Biochemist: The target is a bacterial PPOX class F420-dependent enzyme.

Target sequence: MNTLLTDQHTNLLASAQIGHMATSDSKGVPRIIPVCFVEVSGNIYSMIDKKPKVTDMTKLKRLQNILSNPNVSFLIDHYEEDWDKLWYLQINGKASLIDTPHSEMHDQLIRKYPPYTVMNVSHQPLIRIIPESINLWVNNN

Starting binder sequence: MRVRLGPESERYYLYRVRIGDEIVEIVLSKLADEDELDMAVLFLMLYAQRKGKPFSIELIEDR

Co-folded model of the target and the binder:
Amino acid sequence: MNTLLTDQHTNLLASAQIGHMATSDSKGVPRIIPVCFVEVSGNIYSMIDKKPKVTDMTKLKRLQNILSNPNVSFLIDHYEEDWDKLWYLQINGKASLIDTPHSEMHDQLIRKYPPYTVMNVSHQPLIRIIPESINLWVNNN
Amino acid sequence: MRVRLGPESERYYLYRVRIGDEIVEIVLSKLADEDELDMAVLFLMLYAQRKGKPFSIELIEDR
């Protein structure tokens, strides 16, 4: 298990609904997309959303990037007009494709994002991010 | 409402997203980066979740 995340980190990861995952190709050309995710046992799991027609996963740019360059950055943040509540959490690490994830990962994704229940996501692979470094800022008043 | 993703093309997928009584149609160019569909669907799914409305997505056309 990865123990780099503290309880404060995991609480923020549980509450945030959108994460931003940055990937790059072997030449360092970057890409950033918003994703749904869950934290499980110190790792971050992001779903590749299945549509009614099966998408050729080799055509997903984020997967092409991860396969050639596993270095990723992951950002969650919170902005609102009450500046006492601002924070961000940046996680750098390695990503990989998990073809047949344990059902607990899908169960936690469905619990956090109930609409996935109707999309029958149980057979979808996941992207796993193993954290290597973490930058947290919270506005403490 | 209709959202168009990717470069203009005669080849596309047409998706229908239902959020309660609301309908959003997504035209996904077959020239598009398919991550674009995931991003659009993410925001629509989160909107449905926040409003407590049923959510579904259906492929209507494959041209």

Structural biologist: All the structures and binding effects we discuss are computed predictions, not measurements.

Biochemist: Would the binder replacements D33Y and E34Y be a predicted gain or loss for binding?

Structural biologist: A gain, so this becomes the parent for further steps. Loop residue 33 trades its salt bridge with target R31 for contact with K59 and K61. Helix residue 34 leaves target T55 for V54, D56 and K59, adding a backbone hydrogen bond to K59. The rings probably suit valine and the lysines' hydrocarbon stems, though neither earns separate credit.

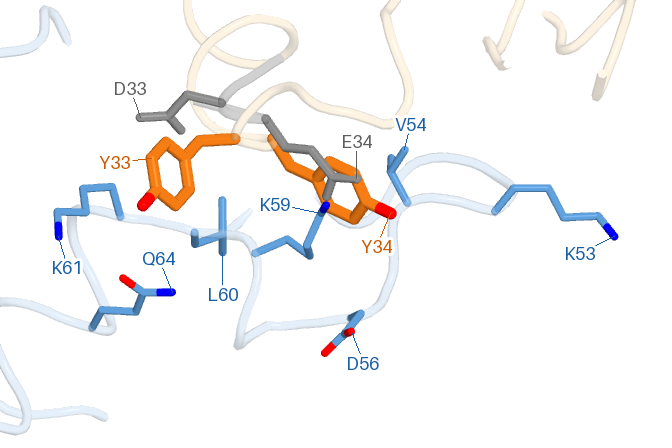
D33Y and E34Y near target V54, D56, K59 and K61, with old side chains gray, new ones orange and target residues blue. The close-ups each come from a single predicted structure, whose polar contacts are dashed; the description keeps to bonds found in a majority of the models.

Biochemist: Is the computed effect of L59M on affinity positive, negative, or null?

Structural biologist: Null, so the parent stays. Either side chain reaches target P52 and K53 from this strand, although binder D62 loses its salt bridge to K53.

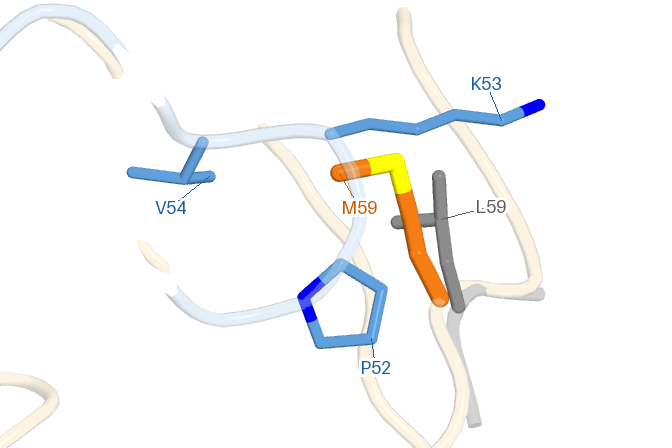
L59M beside target P52, K53 and V54.

Biochemist: Say whether A32I hurts or helps predicted binding.

Structural biologist: Neither, and A32 stays. This loop position only grazes target K59 either way, so the extra bulk apparently goes unused.

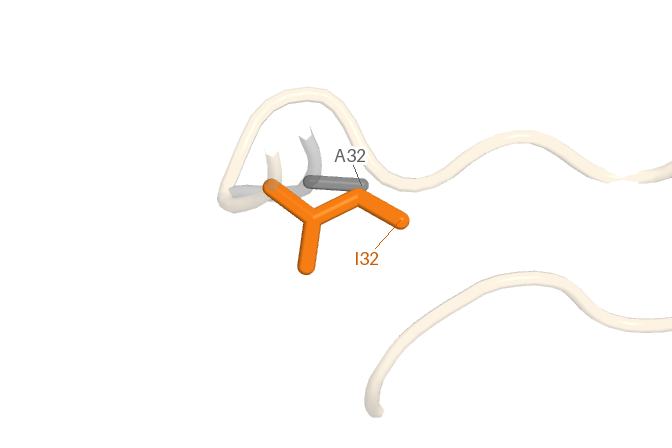
A32I, with no target residue near enough to draw.

Biochemist: Before I put Y33D and Y34D on the order sheet, are they expected to hurt binding?

Structural biologist: Yes, it suffers. Binder D33 regains the salt bridge to target R31, but D34 touches target L60 in place of V54, D56 and K59, losing the backbone hydrogen bond. Charge pairing seems a poor substitute for the tyrosines' fit.

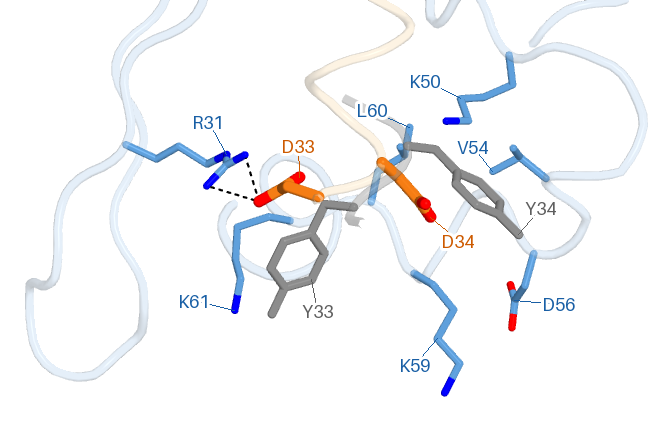
Y33D and Y34D near target R31, V54, K59 and L60.

Biochemist: Would L28W with Q49F be a modelled gain or loss?

Structural biologist: A large loss. Strand residue W28 meets target V54, while helix residue F49 keeps target P114 and P115 but forfeits hydrogen bonds to Q17 and the K112 backbone. Binder Y13 and L37 also lose V54, so either replacement could be responsible.

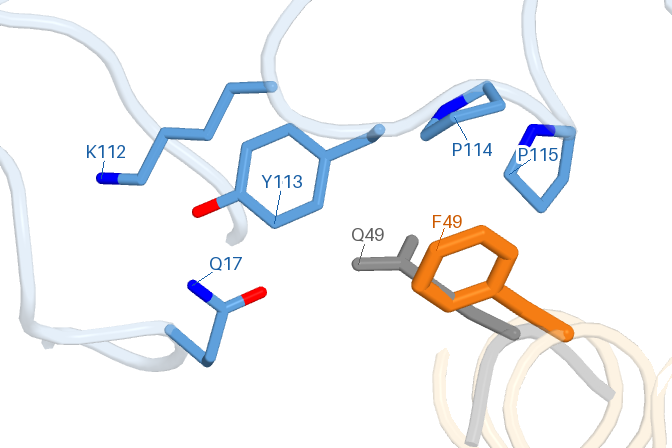
Q49F near target Q17, K112, P114 and P115.

Biochemist: Is D35Y positive, negative, or null for predicted affinity?

Structural biologist: Strongly negative. In the parent's helix, D35 forms a salt bridge with target R62 and hydrogen bonds to the K61 and R62 backbone. Tyrosine instead lies against target I33 and D49, and the binder docks differently, suggesting that the aspartate anchors its orientation.

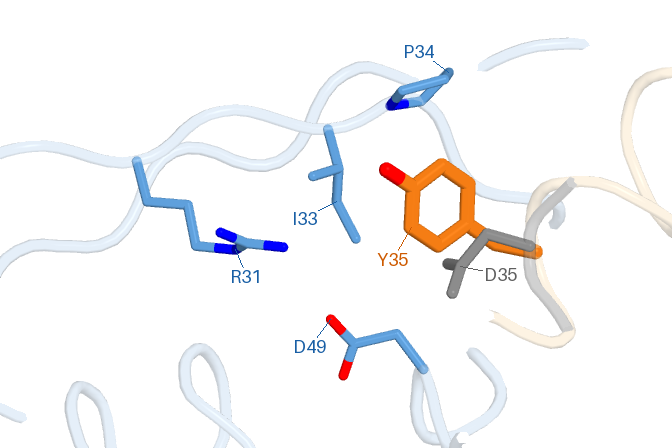
D35Y near target I33 and D49, with the old binder laid onto the new pose.

Biochemist: Do K30Y, D38S and Q49M together hurt or help modelled binding?

Structural biologist: They hurt. Loop residue 30 keeps its backbone hydrogen bond to target K59. Helix residue 38 escapes the like charge of target D49 but surrenders salt bridges to K51 and R62. Binder M49 rests against target Y113, P114 and P115 without glutamine's hydrogen bonds. Either polar loss could matter.

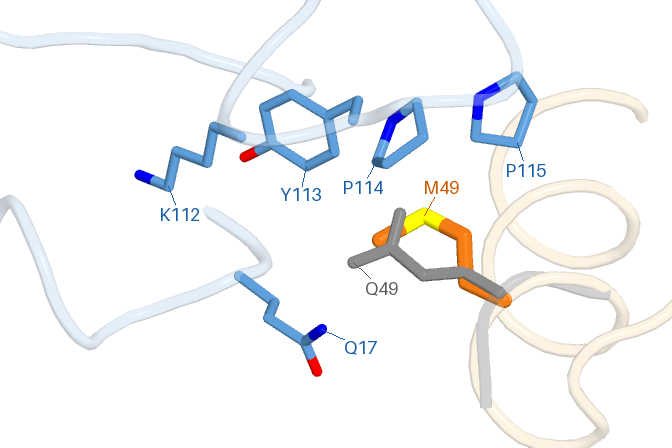
Q49M near target Q17, Y113, P114 and P115.

Biochemist: Before I order L42M, does it hurt predicted binding?

Structural biologist: No, it actually helps, giving a new parent. Both helix side chains cover target P34, V35 and C36, and binder L46 now reaches C36 too. Flexible methionine may fit this nonpolar patch better, though its own unchanged partners don't explain the gain.

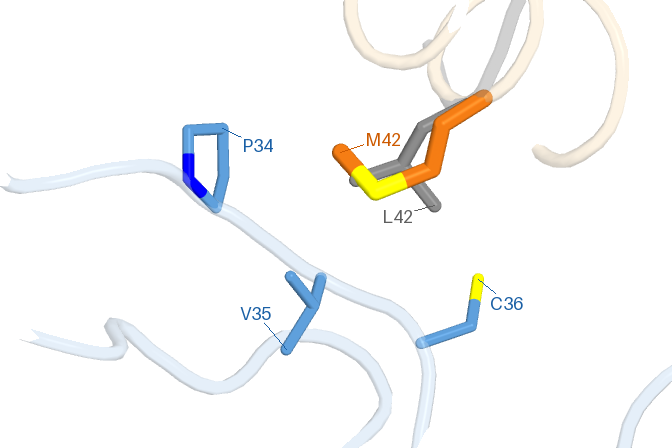
L42M against target P34, V35 and C36.

Biochemist: Would M39I be a computed gain or loss?

Structural biologist: Neither one, so the parent keeps M39. Both sit against target I33 and P34 from the helix, and that surface seems to accept either hydrophobic shape.

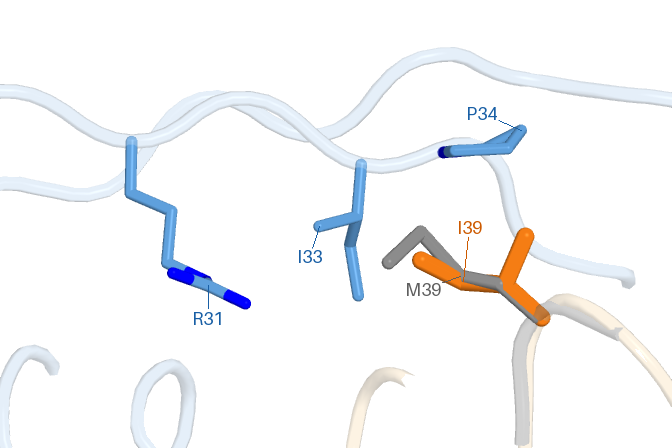
M39I beside target R31, I33 and P34.

Biochemist: Is the predicted effect of Y15V, A32P and L46D positive, negative, or null?

Structural biologist: Strongly negative, and the binder cannot be placed reliably. In the parent, strand residue Y15 touches target K51 and V54 and hydrogen-bonds to the P52 backbone, while helix residue L46 meets target I18, C36 and Y113. Shrinking the first, charging the second or constraining the loop with proline could each contribute.

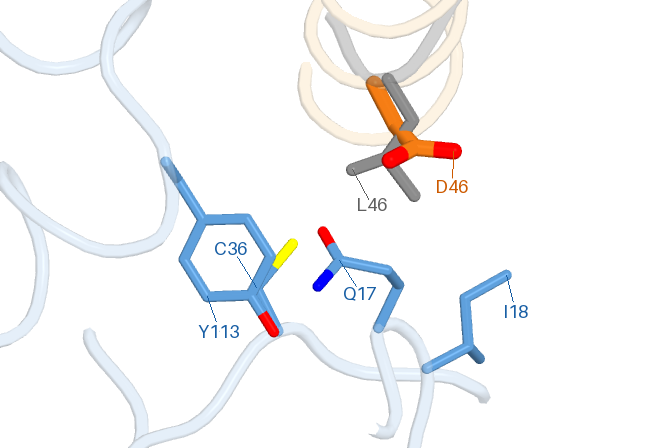
L46D near target I18, C36 and Y113, with the variant laid onto the parent's pose.

Biochemist: Say whether E36S, L46D and D62E hurt or help expected binding.

Structural biologist: They hurt badly, again leaving the docking uncertain. The parent's E36 and D62 only brush target R31 and K53, respectively. That makes burying a charge at 46 the likeliest cause, although L46D is not tested alone.

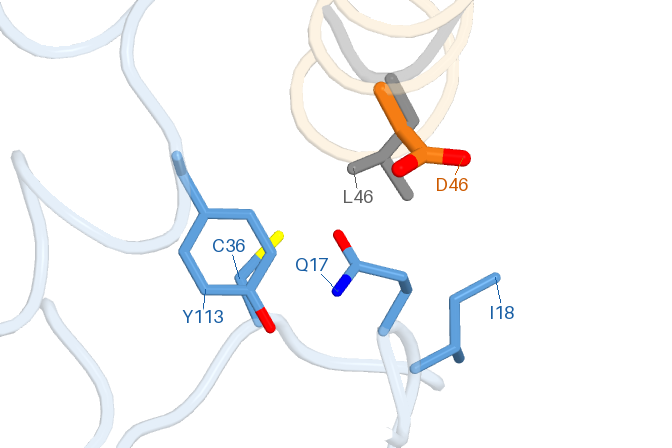
L46D overlaid on the parent's pose, beside target Q17, I18, C36 and Y113.

Biochemist: Before F55M and I57L go on the order sheet, do they hurt modelled binding?

Structural biologist: No, they're essentially neutral, and the parent stands. On this strand, residue 55 loses its hold on target P115 and M119, while 57 settles against target K51 and P52. The changes may offset each other.

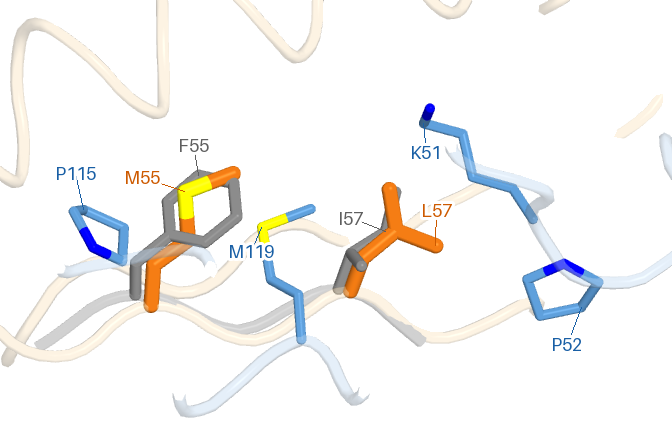
F55M and I57L near target K51, P52, P115 and M119.

Biochemist: Would Y34M, V41Q and M45A be a predicted gain or loss?

Structural biologist: A large loss. Along the helix, residue 34 gives up target D56 and L60, while 41 keeps target K51 and adds M119. Alanine at 45 retains target P115 but cannot reach Y113, Y116 or M119. Reduced packing at 34 and 45 plausibly contributes.

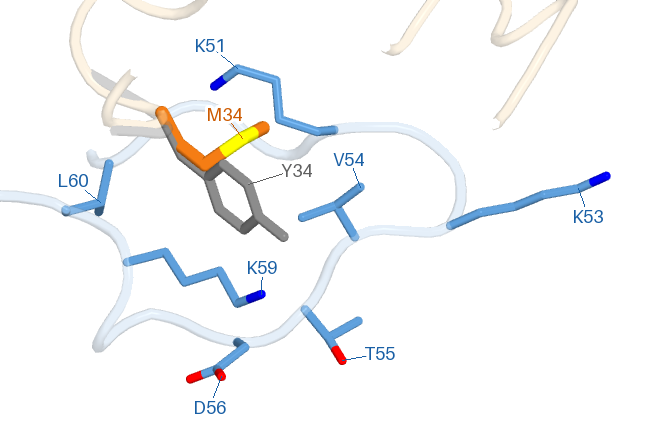
Y34M near target V54, D56, K59 and L60.

Biochemist: Are L28K and L31T positive, negative, or null for computed affinity?

Structural biologist: Strongly negative. Direct contacts don't explain it, since neither position engages the target much before or after. Binder Y13 and Y15 both lose target V54, so the leucines may support the binder's own shape.

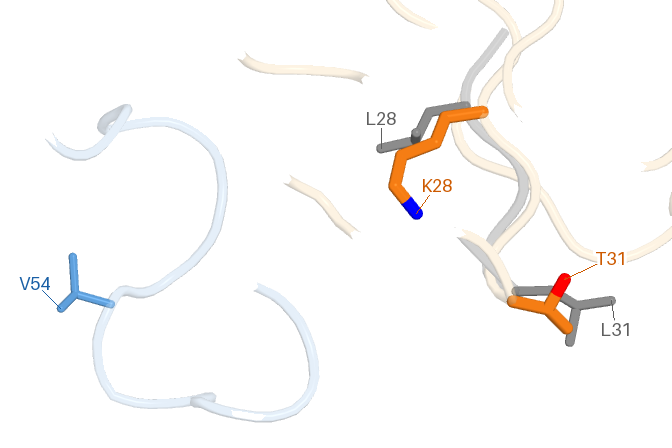
L28K and L31T with target V54.

Biochemist: Do D38S and M42L hurt or help predicted binding?

Structural biologist: They hurt greatly. Serine loses the salt bridges to target K51 and R62, and leucine exchanges target P34 for I18. This undoes a favorable replacement while removing an acid between two positive charges, so both probably contribute.

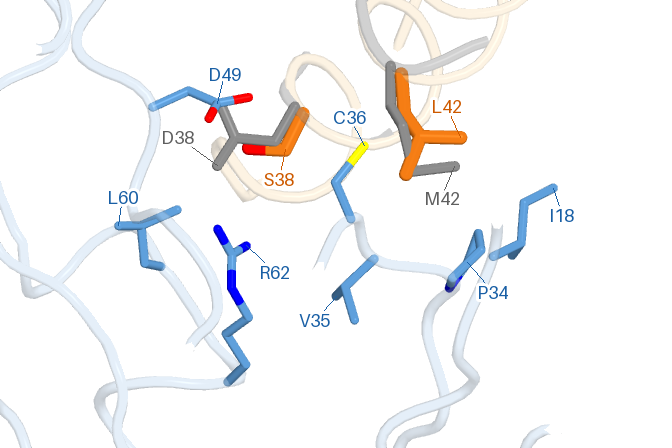
D38S and M42L near target I18, P34, C36 and R62.

Biochemist: Before I order L37K with Q49R, is binding expected to suffer?

Structural biologist: Yes, severely. Helix residue 37 gains a salt bridge to target D49 but leaves K51 and V54. Binder R49 keeps glutamine's hydrogen bonds but loses target P114. Binder Y13 and Y15 also shed contacts, so looser packing around the target's V54 loop may outweigh the new charge pair.

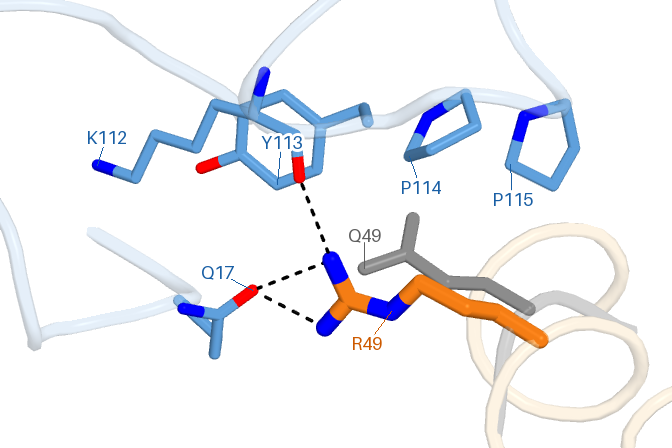
Q49R near target Q17, K112, P114 and P115.

Biochemist: Would L28F, M39I and I57L be a modelled gain or loss?

Structural biologist: A gain, and all three carry forward. Binder F28 and L57 lie against target V54 and K51, respectively, which their predecessors only skim. Binder I39 keeps target I33 and P34. Since M39I is neutral alone and I57L is neutral alongside F55M, F28 is a plausible contributor, but no step isolates it.

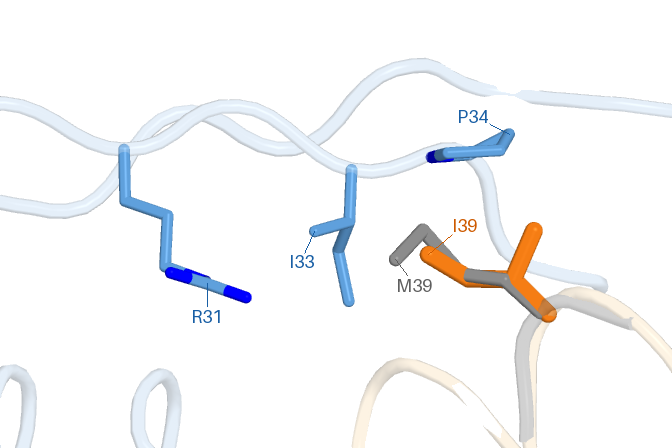
M39I near target R31, I33 and P34.

Biochemist: Is the predicted effect of Y33D, Y34E and M42P positive, negative, or null?

Structural biologist: Strongly negative. Binder D33 swaps target K61 for a salt bridge with R31, and binder E34 keeps only target K59, without the backbone hydrogen bond. Proline at 42 leaves target P34 and V35, scarcely reaches C36 and may also distort the helix.

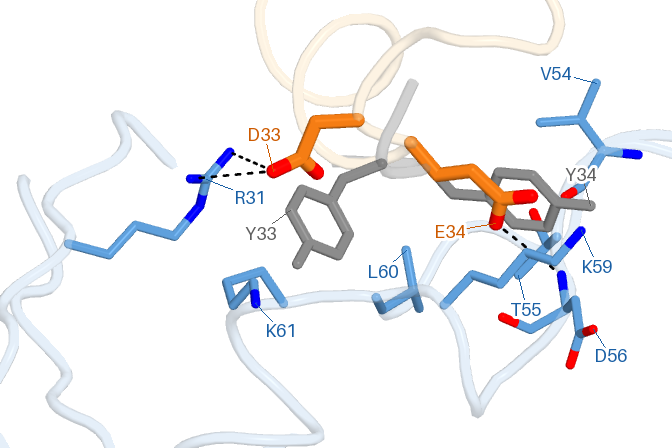
Y33D and Y34E near target R31, V54, K59 and K61.

Biochemist: Which design comes out best overall?

Structural biologist: The one carrying L28F, D33Y, E34Y, M39I, L42M and I57L. It is predicted to bind far better than the start, with a confidently modelled interface.

Final binder sequence: MRVRLGPESERYYLYRVRIGDEIVEIVFSKLAYYDELDIAVMFLMLYAQRKGKPFSLELIEDR

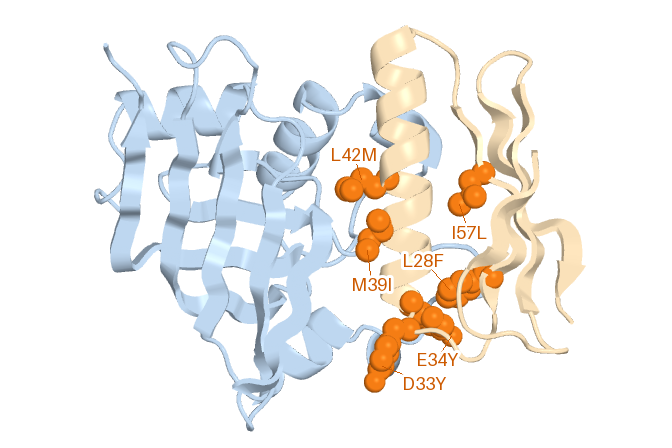
The final complex, with the target pale blue, the binder pale orange and side chains that differ from the start as orange spheres.

Biochemist: So what does this target want from a binder?

Structural biologist: The predictions favor a hydrophobic helix face: methionine or isoleucine at 39, with M42, F43, M45 and L46, covering the target around I18, P34, C36 and Y113. They favor binder aromatics at 13, 15, 28, 33 and 34, plus L37, against the target stretch from K51 to K61. Polar anchors complete the fit, with binder D35 and D38 pairing with target R62, D38 also with target K51, and binder Q49 hydrogen-bonding to target Q17 and the K112 backbone.

Binder positions 32 and 59 tolerate the hydrophobic swaps tried alone. The predictions disfavor tyrosine at 35 and, judging from combined replacements, acids at 33 and 34, charges at 28, 37 or 46, serine at 38, proline at 42, alanine at 45 and giving up glutamine at 49.